Interviewer: Which surface does this minibinder cover on its target, an ADF-H domain-containing protein from Eumalacostraca? Here are the sequences.

Target: MAMGIEISSLGVDFLKVDPTKQCVIIEDELSDIADVDELRESIPATQPRFVLLSWRINHSDGRVSYPMAFIYTTPRDCVPKLQMMYSGSYNHLIAECGLTKVFQIRELEELDEEWINSHLA

Starting binder: QSHPKRRKSHLPIPLNGGNSAEMKAALYYPMFARAMRRGNVEQAREILAQLSDEELRELARLVERAASQ

Predicted structure:
């Protein structure tokens, strides 16, 4: 049986690529996201985004931690030109920043509580 | 009446022209600043623990510039 991960204090940053300035912009900051379903509903259905996520884990030994994950969302309806720009920026950010807990989601319905629990194990 | 959960930002992170430490510090800065503002010391510590000494110096520069505004 997989250990549950309690998401009670989510910090979420949405990032988008600016095609004219060759930079990534932190577009939106979300707070007080109640659960993974609310997070999923906040992600654009037809546009790619990077999502920097921090969530609370209550460990069995009583410790609390706030791990971070970097998620690249590419919903099925994404415009191919944008998808290409985001893929290049994604690889660049991972390599230059040394990001290790990184994920790509092609179907937004994949992003649920089970997905979160599975990939943190 | 409700307040939006979403706060807009336009903090750019250059994909070229900057060094790796500046890029990572800029990427993590908004979440760090928000953790500090909300008093979430544990989250703030977790963020700092992921940064090298050089990246911490860059983060400190971002914090100082924001404080001088």
């Amino acid at each position: 049986m997989a250990m549950g991960i309690e998401i009670s204090s989510l910090g979420v940053d949405f990032l988008k690529v600016d095609p004219t300035k060759q930079c990534v912009i932190i577009e939106d900051e979300l707070s007080d996201i109640a659960d993974v379903d609310e997070l999923r509903e906040s992600i654009p259905a037809t546009q790619p985004r990077f999502v920097l996520l921090s969530w609370r884990i209550n460990h069995s030994d009583g410790r609390v931690s706030y791990p971070m994950a970097f998620i690249y969302t590419t919903p099925r309806d994404c415009v191919p030109k944008l998808q290409m720009m985001y893929s290049g920026s994604y690889n660049h950010l991972i390599a230059e920043c040394g990001l290790t807990k990184v994920f790509q989601i092609r179907e937004l319905e994949e992003l649920d509580e089970e997905w979160i629990n599975s990939h943190l194990a | 009446q409700s307040h939006p959960k979403r706060r807009k930002s336009h903090l750019p992170i250059p994909l070229n022209g900057g060094n790796s430490a500046e890029m990572k510090a800029a990427l993590y800065y908004p979440m760090f600043a928000r953790a500090m503002r909300r008093g979430n010391v544990e989250q703030a510590r977790e963020i700092l623990a992921q940064l090298s000494d050089e990246e911490l110096r860059e983060l400190a520069r971002l914090v100082e510039r924001a404080a001088s505004q």

Designer: It covers an exposed strand edge, the adjoining sheet face and parts of nearby helices. Every structure and binding effect here is computed, not measured.

Interviewer: The edits are all in the binder, and the best design so far is the template. How does proline 14 to aspartate with glutamine 43 to threonine rank? Pro14 grazes target Gln22 and Cys23; Gln43 hydrogen-bonds to target Ser54 and rests on Tyr66.

Designer: Below the template in predicted binding. Asp14 stays peripheral, while Thr43 loses Ser54, probably because it is too short. Either edit could be responsible.

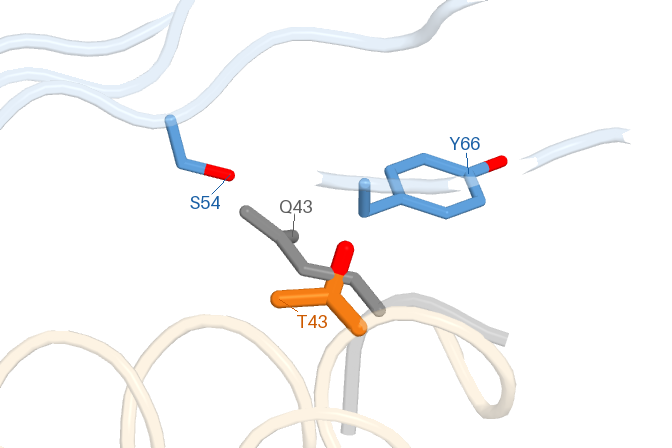
Glutamine 43 to threonine near target Ser54 and Tyr66, with the old side chain gray, the new one orange and target residues blue. Here and below, any dashes link polar atoms that lie close in one sampled model; the text counts only contacts that most of the models share.

Interviewer: Should I expect a boost from lysine 24 to glutamate? This helical lysine touches target Cys97 and hydrogen-bonds to its backbone.

Designer: No, expect a decline. Glu24 bonds to target Gly98 instead. An acid may be unwelcome near target Glu96.

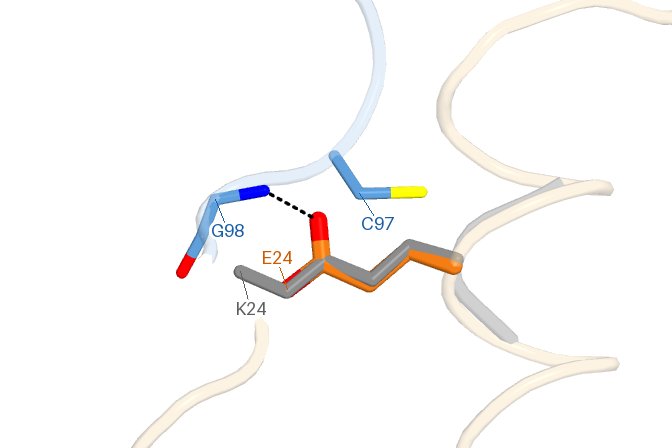
Lysine 24 to glutamate near target Cys97 and Gly98.

Interviewer: Which way does binding move with isoleucine 47 to valine? Ile47, in the second helix, just brushes target Met68.

Designer: Downward, by prediction. Val47 sits against Met68, though binder Glu46 loses target Ser65. The contacts offer no clear explanation.

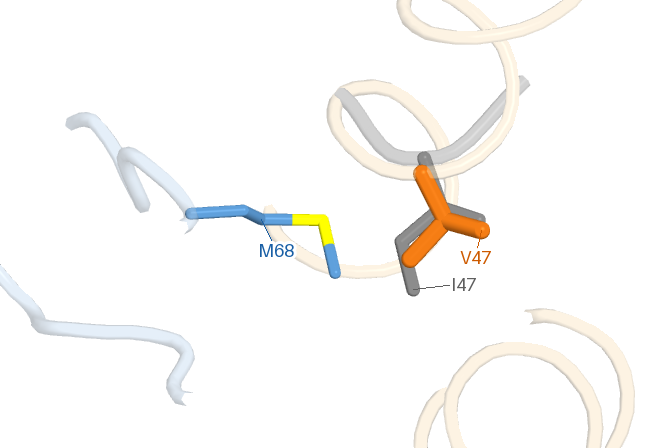
Isoleucine 47 to valine near target Met68.

Interviewer: Where does methionine 23 to glutamate rank? Met23, in the first helix, lies against target His92, Leu93, Glu96 and Cys97.

Designer: Below the template, as modelled. Glu23 hydrogen-bonds to His92 but leaves the other three. This partly greasy patch probably prefers a nonpolar chain.

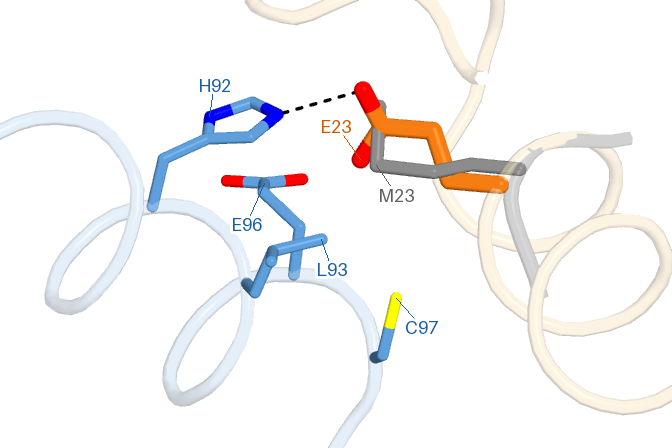
Methionine 23 to glutamate near target His92, Leu93, Glu96 and Cys97.

Interviewer: Should glutamine 43 to lysine help, given the glutamine's contacts with target Ser54 and Tyr66?

Designer: Yes, a boost is predicted, and this mutant becomes the template. Lys43 keeps both contacts, and binder Glu42 gains a salt bridge to target Arg56. The gain may come through that neighbor, although some contacts near target Cys97 are lost.

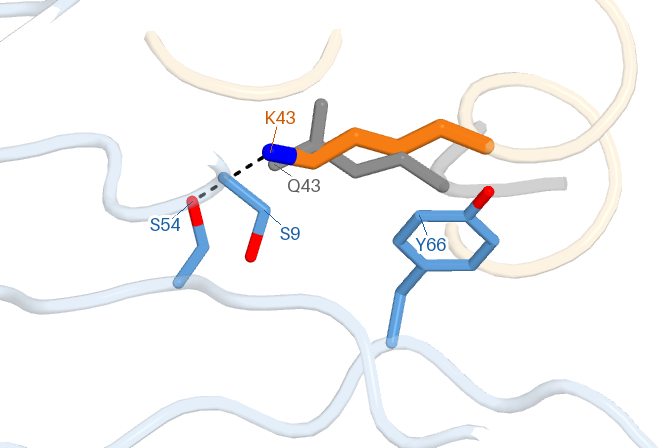
Glutamine 43 to lysine near target Ser9, Ser54 and Tyr66.

Interviewer: What direction for lysine 5 to tyrosine with leucine 15 to asparagine? Lys5 bonds to target Ser31, Asp32 and Glu38. Leu15, in a loop, nestles among target Gln22, Cys23, Val24, Ser89, His92 and Leu93.

Designer: Predicted binding falls. Tyr5 finds no stable partner, and Asn15 keeps only a hydrogen bond to Gln22's backbone. Losing either the charge pair or the nonpolar anchor could explain it.

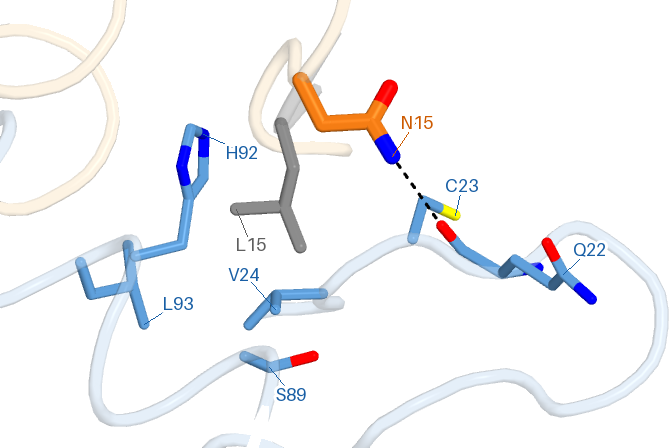
Leucine 15 to asparagine near target Gln22, Cys23, Val24, Ser89, His92 and Leu93.

Interviewer: How about leucine 15 to glycine with arginine 37 to lysine? Leu15 fills that pocket, and Arg37 forms a salt bridge with target Glu29.

Designer: It ranks below the template in the predictions. Gly15 only skims target His92, and Lys37 has no lasting contact. The emptied pocket probably matters, but so might the lost bridge.

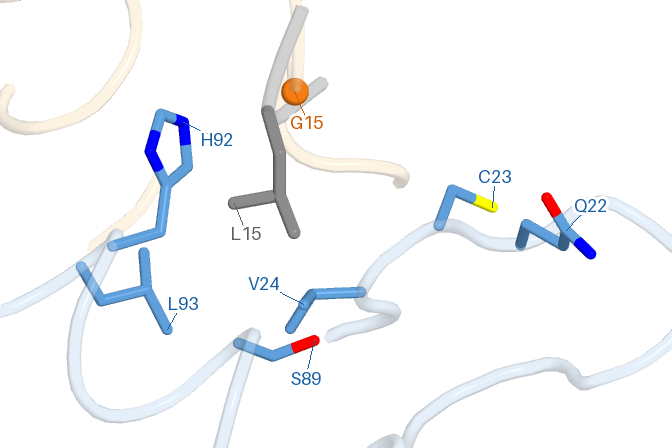
Leucine 15 to glycine near target Gln22, Cys23, Val24, Ser89, His92 and Leu93.

Interviewer: Should I expect gains from arginine 6 to proline with glutamate 42 to arginine? Arg6, in the first strand, meets target Phe14 and pairs with Asp28. Glu42 pairs with target Arg56 and touches Val64 and Tyr66.

Designer: No, expect a decline. Pro6 disengages, and neighboring backbone bonds disappear, plausibly because proline disrupts strands. Arg42 keeps Val64 and Tyr66 but puts a like charge near Arg56.

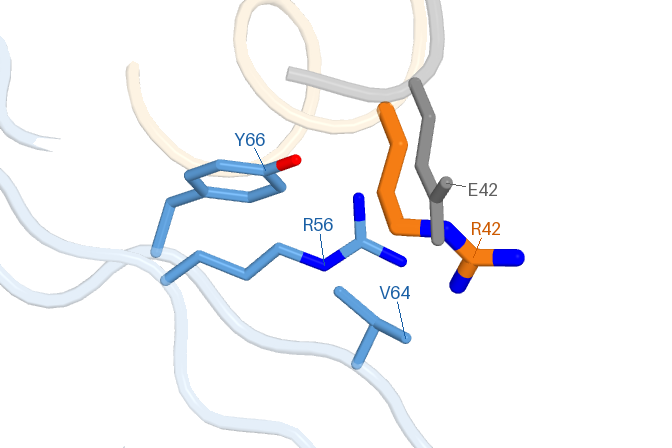
Glutamate 42 to arginine near target Arg56, Val64 and Tyr66.

Interviewer: Which way for isoleucine 13 to arginine with lysine 43 to tryptophan? Ile13, in the second strand, pairs with target Val24's backbone and touches Ile26; Lys43 meets target Ser54 and Tyr66.

Designer: No real change is predicted, so the template stays. Arg13 loses its contacts and strand pairing frays, while Trp43 keeps both partners and adds target Leu10 and Gly11. The effects may cancel.

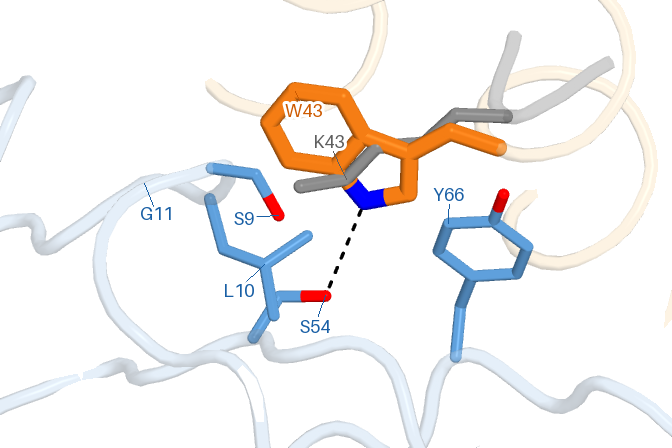
Lysine 43 to tryptophan near target Ser9, Leu10, Gly11, Ser54 and Tyr66.

Interviewer: Where does lysine 5 to asparagine alone rank? This loop lysine bonds to the backbone of target Ser31 and Asp32, and pairs with Glu38.

Designer: Below the template, as computed. Asn5 merely touches Ser31, suggesting that this acidic corner wants a long, positive side chain.

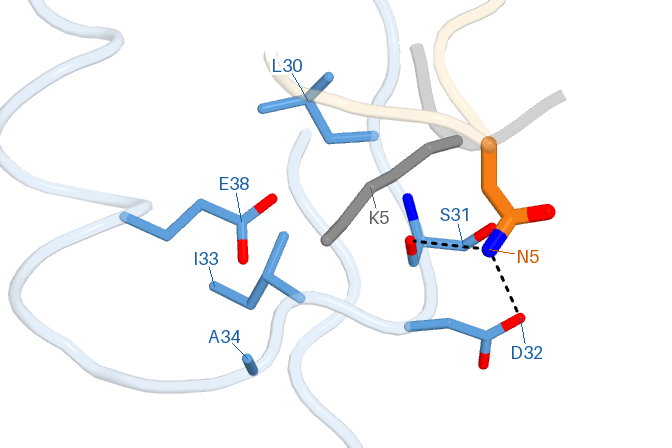
Lysine 5 to asparagine near target Ser31, Asp32 and Glu38.

Interviewer: Any boost from lysine 8 to methionine with glutamate 42 to alanine? Lys8 grazes target Glu27 and Asp28; Glu42 meets target Arg56, Val64 and Tyr66.

Designer: No, expect a steep decline. Met8 gains a backbone bond to Glu27, but Ala42 retains only Tyr66, and binder Lys5 loses target Glu38. The lost salt bridges may contribute, though neither edit is isolated.

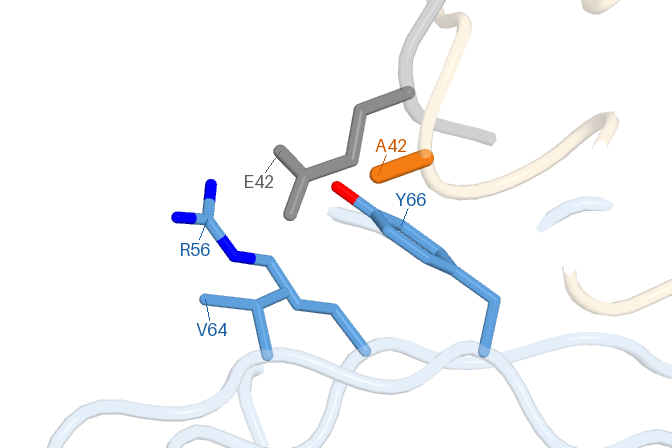
Glutamate 42 to alanine near target Arg56, Val64 and Tyr66.

Interviewer: What direction for leucine 27 to asparagine with glutamate 42 to lysine? Leu27, in the first helix, sits against target Leu52, Cys97 and Leu99; Glu42 pairs with target Arg56.

Designer: Sharply downward in predicted binding. The mutant cannot be placed reliably, so its contacts are unknown. A polar group among leucines and a reversed charge are both plausible causes.

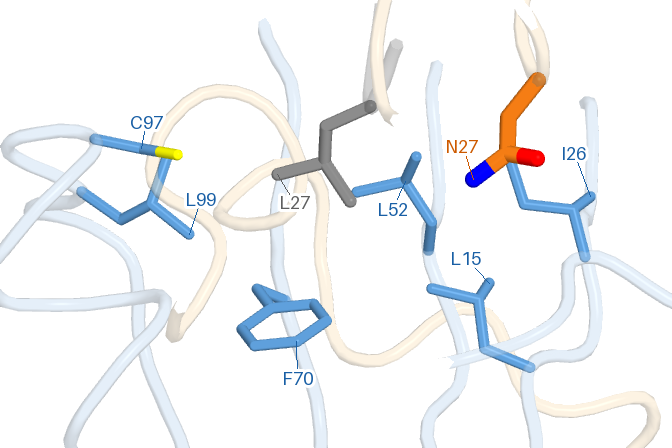
Leucine 27 to asparagine, with the mutant laid onto the template's pose, near target Leu52, Cys97 and Leu99.

Interviewer: How does arginine 6 to histidine rank? Arg6 touches target Phe14 and forms a salt bridge with Asp28.

Designer: Far below the template, by prediction. His6 holds no persistent contact, and binder Lys5 and Arg7 lose bonds too. Arginine's reach and charge probably secure this whole segment.

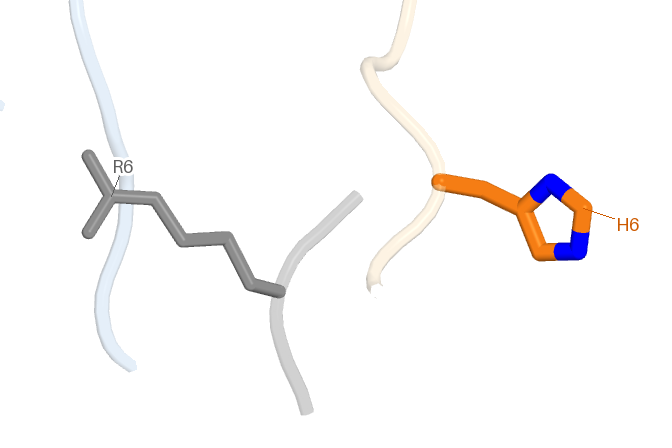
Arginine 6 to histidine, with the old binder laid onto the new pose and no target residue close enough to draw.

Interviewer: Should serine 9 to arginine with methionine 23 to glutamine improve binding? Ser9 pairs with target Glu27's backbone; Met23 rests on target His92 and Glu96.

Designer: No, expect a large decline. Arg9 keeps the backbone bond, while Gln23 has only a hydrogen bond to His92. That echoes the glutamate mutant at 23, but Arg9 may share the blame.

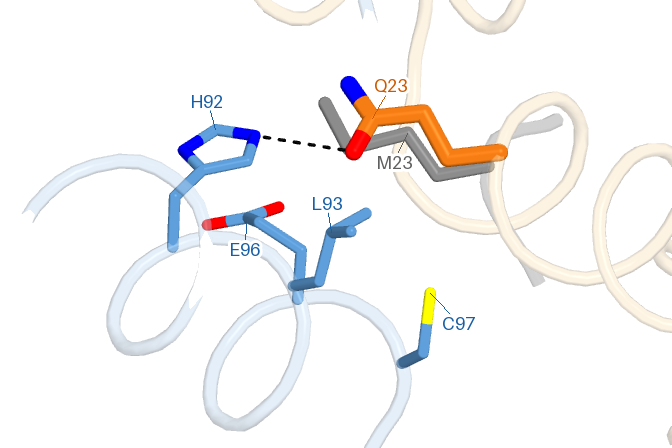
Methionine 23 to glutamine near target His92, Leu93, Glu96 and Cys97.

Interviewer: Which way for lysine 5 to arginine with serine 9 to valine? Lys5 engages target Ser31, Asp32 and Glu38, and Ser9 has that backbone bond to target Glu27.

Designer: Upward in the predictions, and both edits enter the template. Arg5 shows only the Ser31 bond. Val9 adds target Ile26, Asp28 and Glu29, and binder His10 gains a backbone bond to Glu27. Valine favors extended backbones, making it the likelier contributor, though that is unproven.

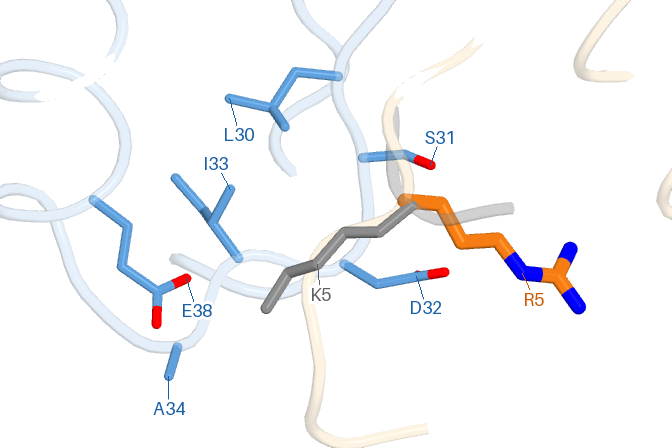
Lysine 5 to arginine near target Ser31, Asp32 and Glu38.

Interviewer: Where does proline 12 to glutamate with glutamate 46 to aspartate rank? Pro12, in the second strand, brushes target Val24 and Ile25; Glu46, in the second helix, lies against target Ser65 and Tyr66.

Designer: Above the template in predicted binding, so both carry forward. Glu12 forms a salt bridge with target Lys21. The shorter Asp46 keeps its contacts and adds a hydrogen bond to Tyr66's backbone. Either new bond could account for the gain.

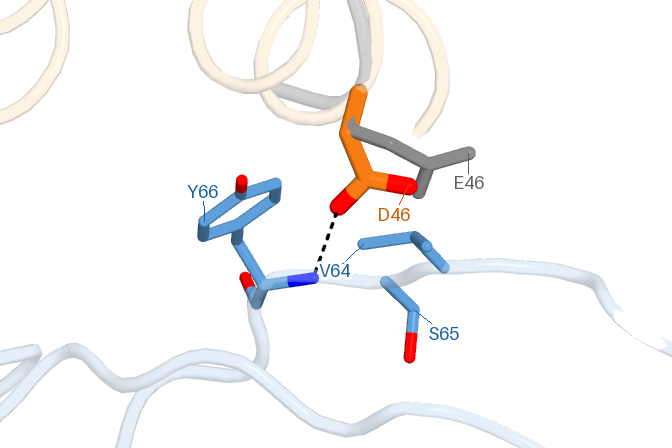
Glutamate 46 to aspartate near target Val64, Ser65 and Tyr66.

Interviewer: Should I expect a boost from arginine 5 to lysine with alanine 26 to leucine? In this template, Arg5 bonds to target Ser31, Asp32 and Glu38, while Ala26 skims target Ile26.

Designer: Yes, a boost is predicted, giving a new template. Lys5 keeps those bonds and nestles against Asp32. Leu26 remains marginal, though binder Met31 gains target Leu52. These small shifts don't clearly explain the result.

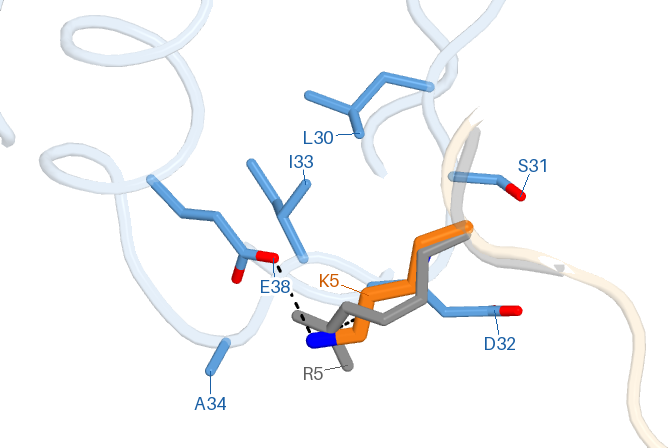
Arginine 5 to lysine near target Ser31, Asp32 and Glu38.

Interviewer: What direction for methionine 31 to tryptophan with lysine 43 to histidine? Met31 spans the target's sheet, including Val12, Leu52 and Met68; Lys43 meets target Ser54 and Tyr66.

Designer: Downward, as modelled. Trp31 keeps its contacts and adds a hydrogen bond to target Asp13, but His43 loses Ser54, as threonine does. That loss may matter, or tryptophan may crowd the interface.

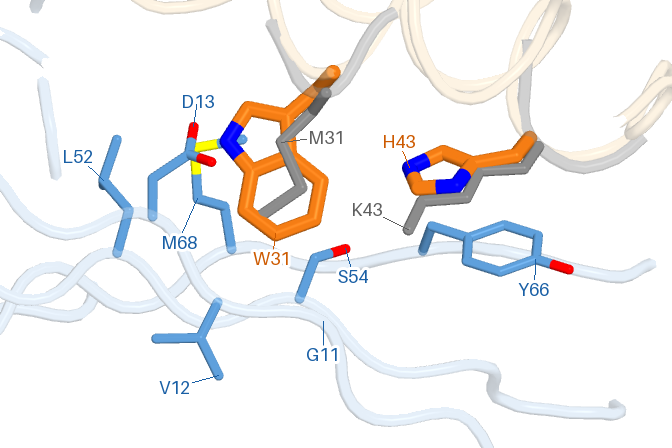
Methionine 31 to tryptophan and lysine 43 to histidine near target Val12, Asp13, Leu52, Ser54, Tyr66 and Met68.

Interviewer: How does serine 20 to alanine rank? Ser20, in the first helix, touches and hydrogen-bonds to target Glu96.

Designer: About level in predicted binding, so the template stays. Ala20 keeps the contact without the bond, which apparently contributes little.

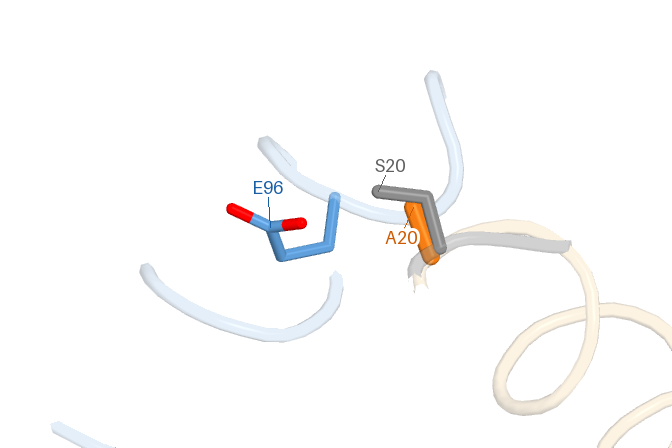
Serine 20 to alanine near target Glu96.

Interviewer: Which design is best overall?

Designer: The current template, with Val9, Glu12, Leu26, Lys43 and Asp46, and lysine restored at 5. It is predicted to bind far better than the start, with a confidently modelled interface.

Final binder: QSHPKRRKVHLEIPLNGGNSAEMKALLYYPMFARAMRRGNVEKARDILAQLSDEELRELARLVERAASQ

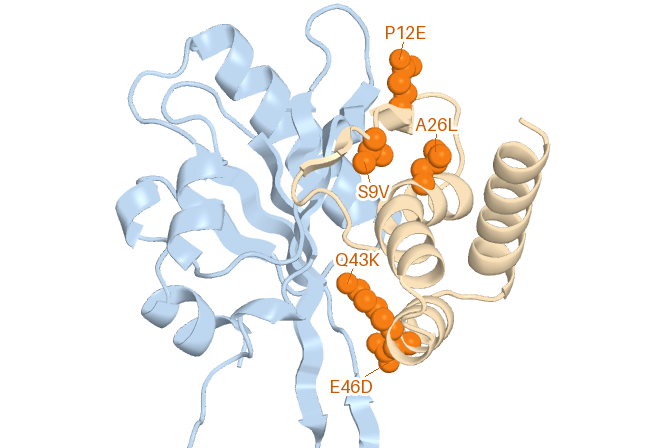
The final complex, with the target pale blue, the binder pale orange and side chains that differ from the start as orange spheres.

Interviewer: What does this target want from a binder?

Designer: The predictions favor an extended segment paired with the target's strand edge, with binder Lys5 and Arg6 reaching target Glu38 and Asp28. They favor nonpolar side chains at binder positions 9, 15, 23, 27 and 31, with the clearest evidence for Met23. Mostly from paired edits, they also favor binder acids at 12, 42 and 46, facing target Lys21, Arg56 and Tyr66's backbone, and a side chain at 43 that reaches target Ser54. They argue against shortening or neutralizing binder positions 5 and 6, placing acids at 23 or 24, trimming Ile47, and trading broad nonpolar contact for a lone hydrogen bond.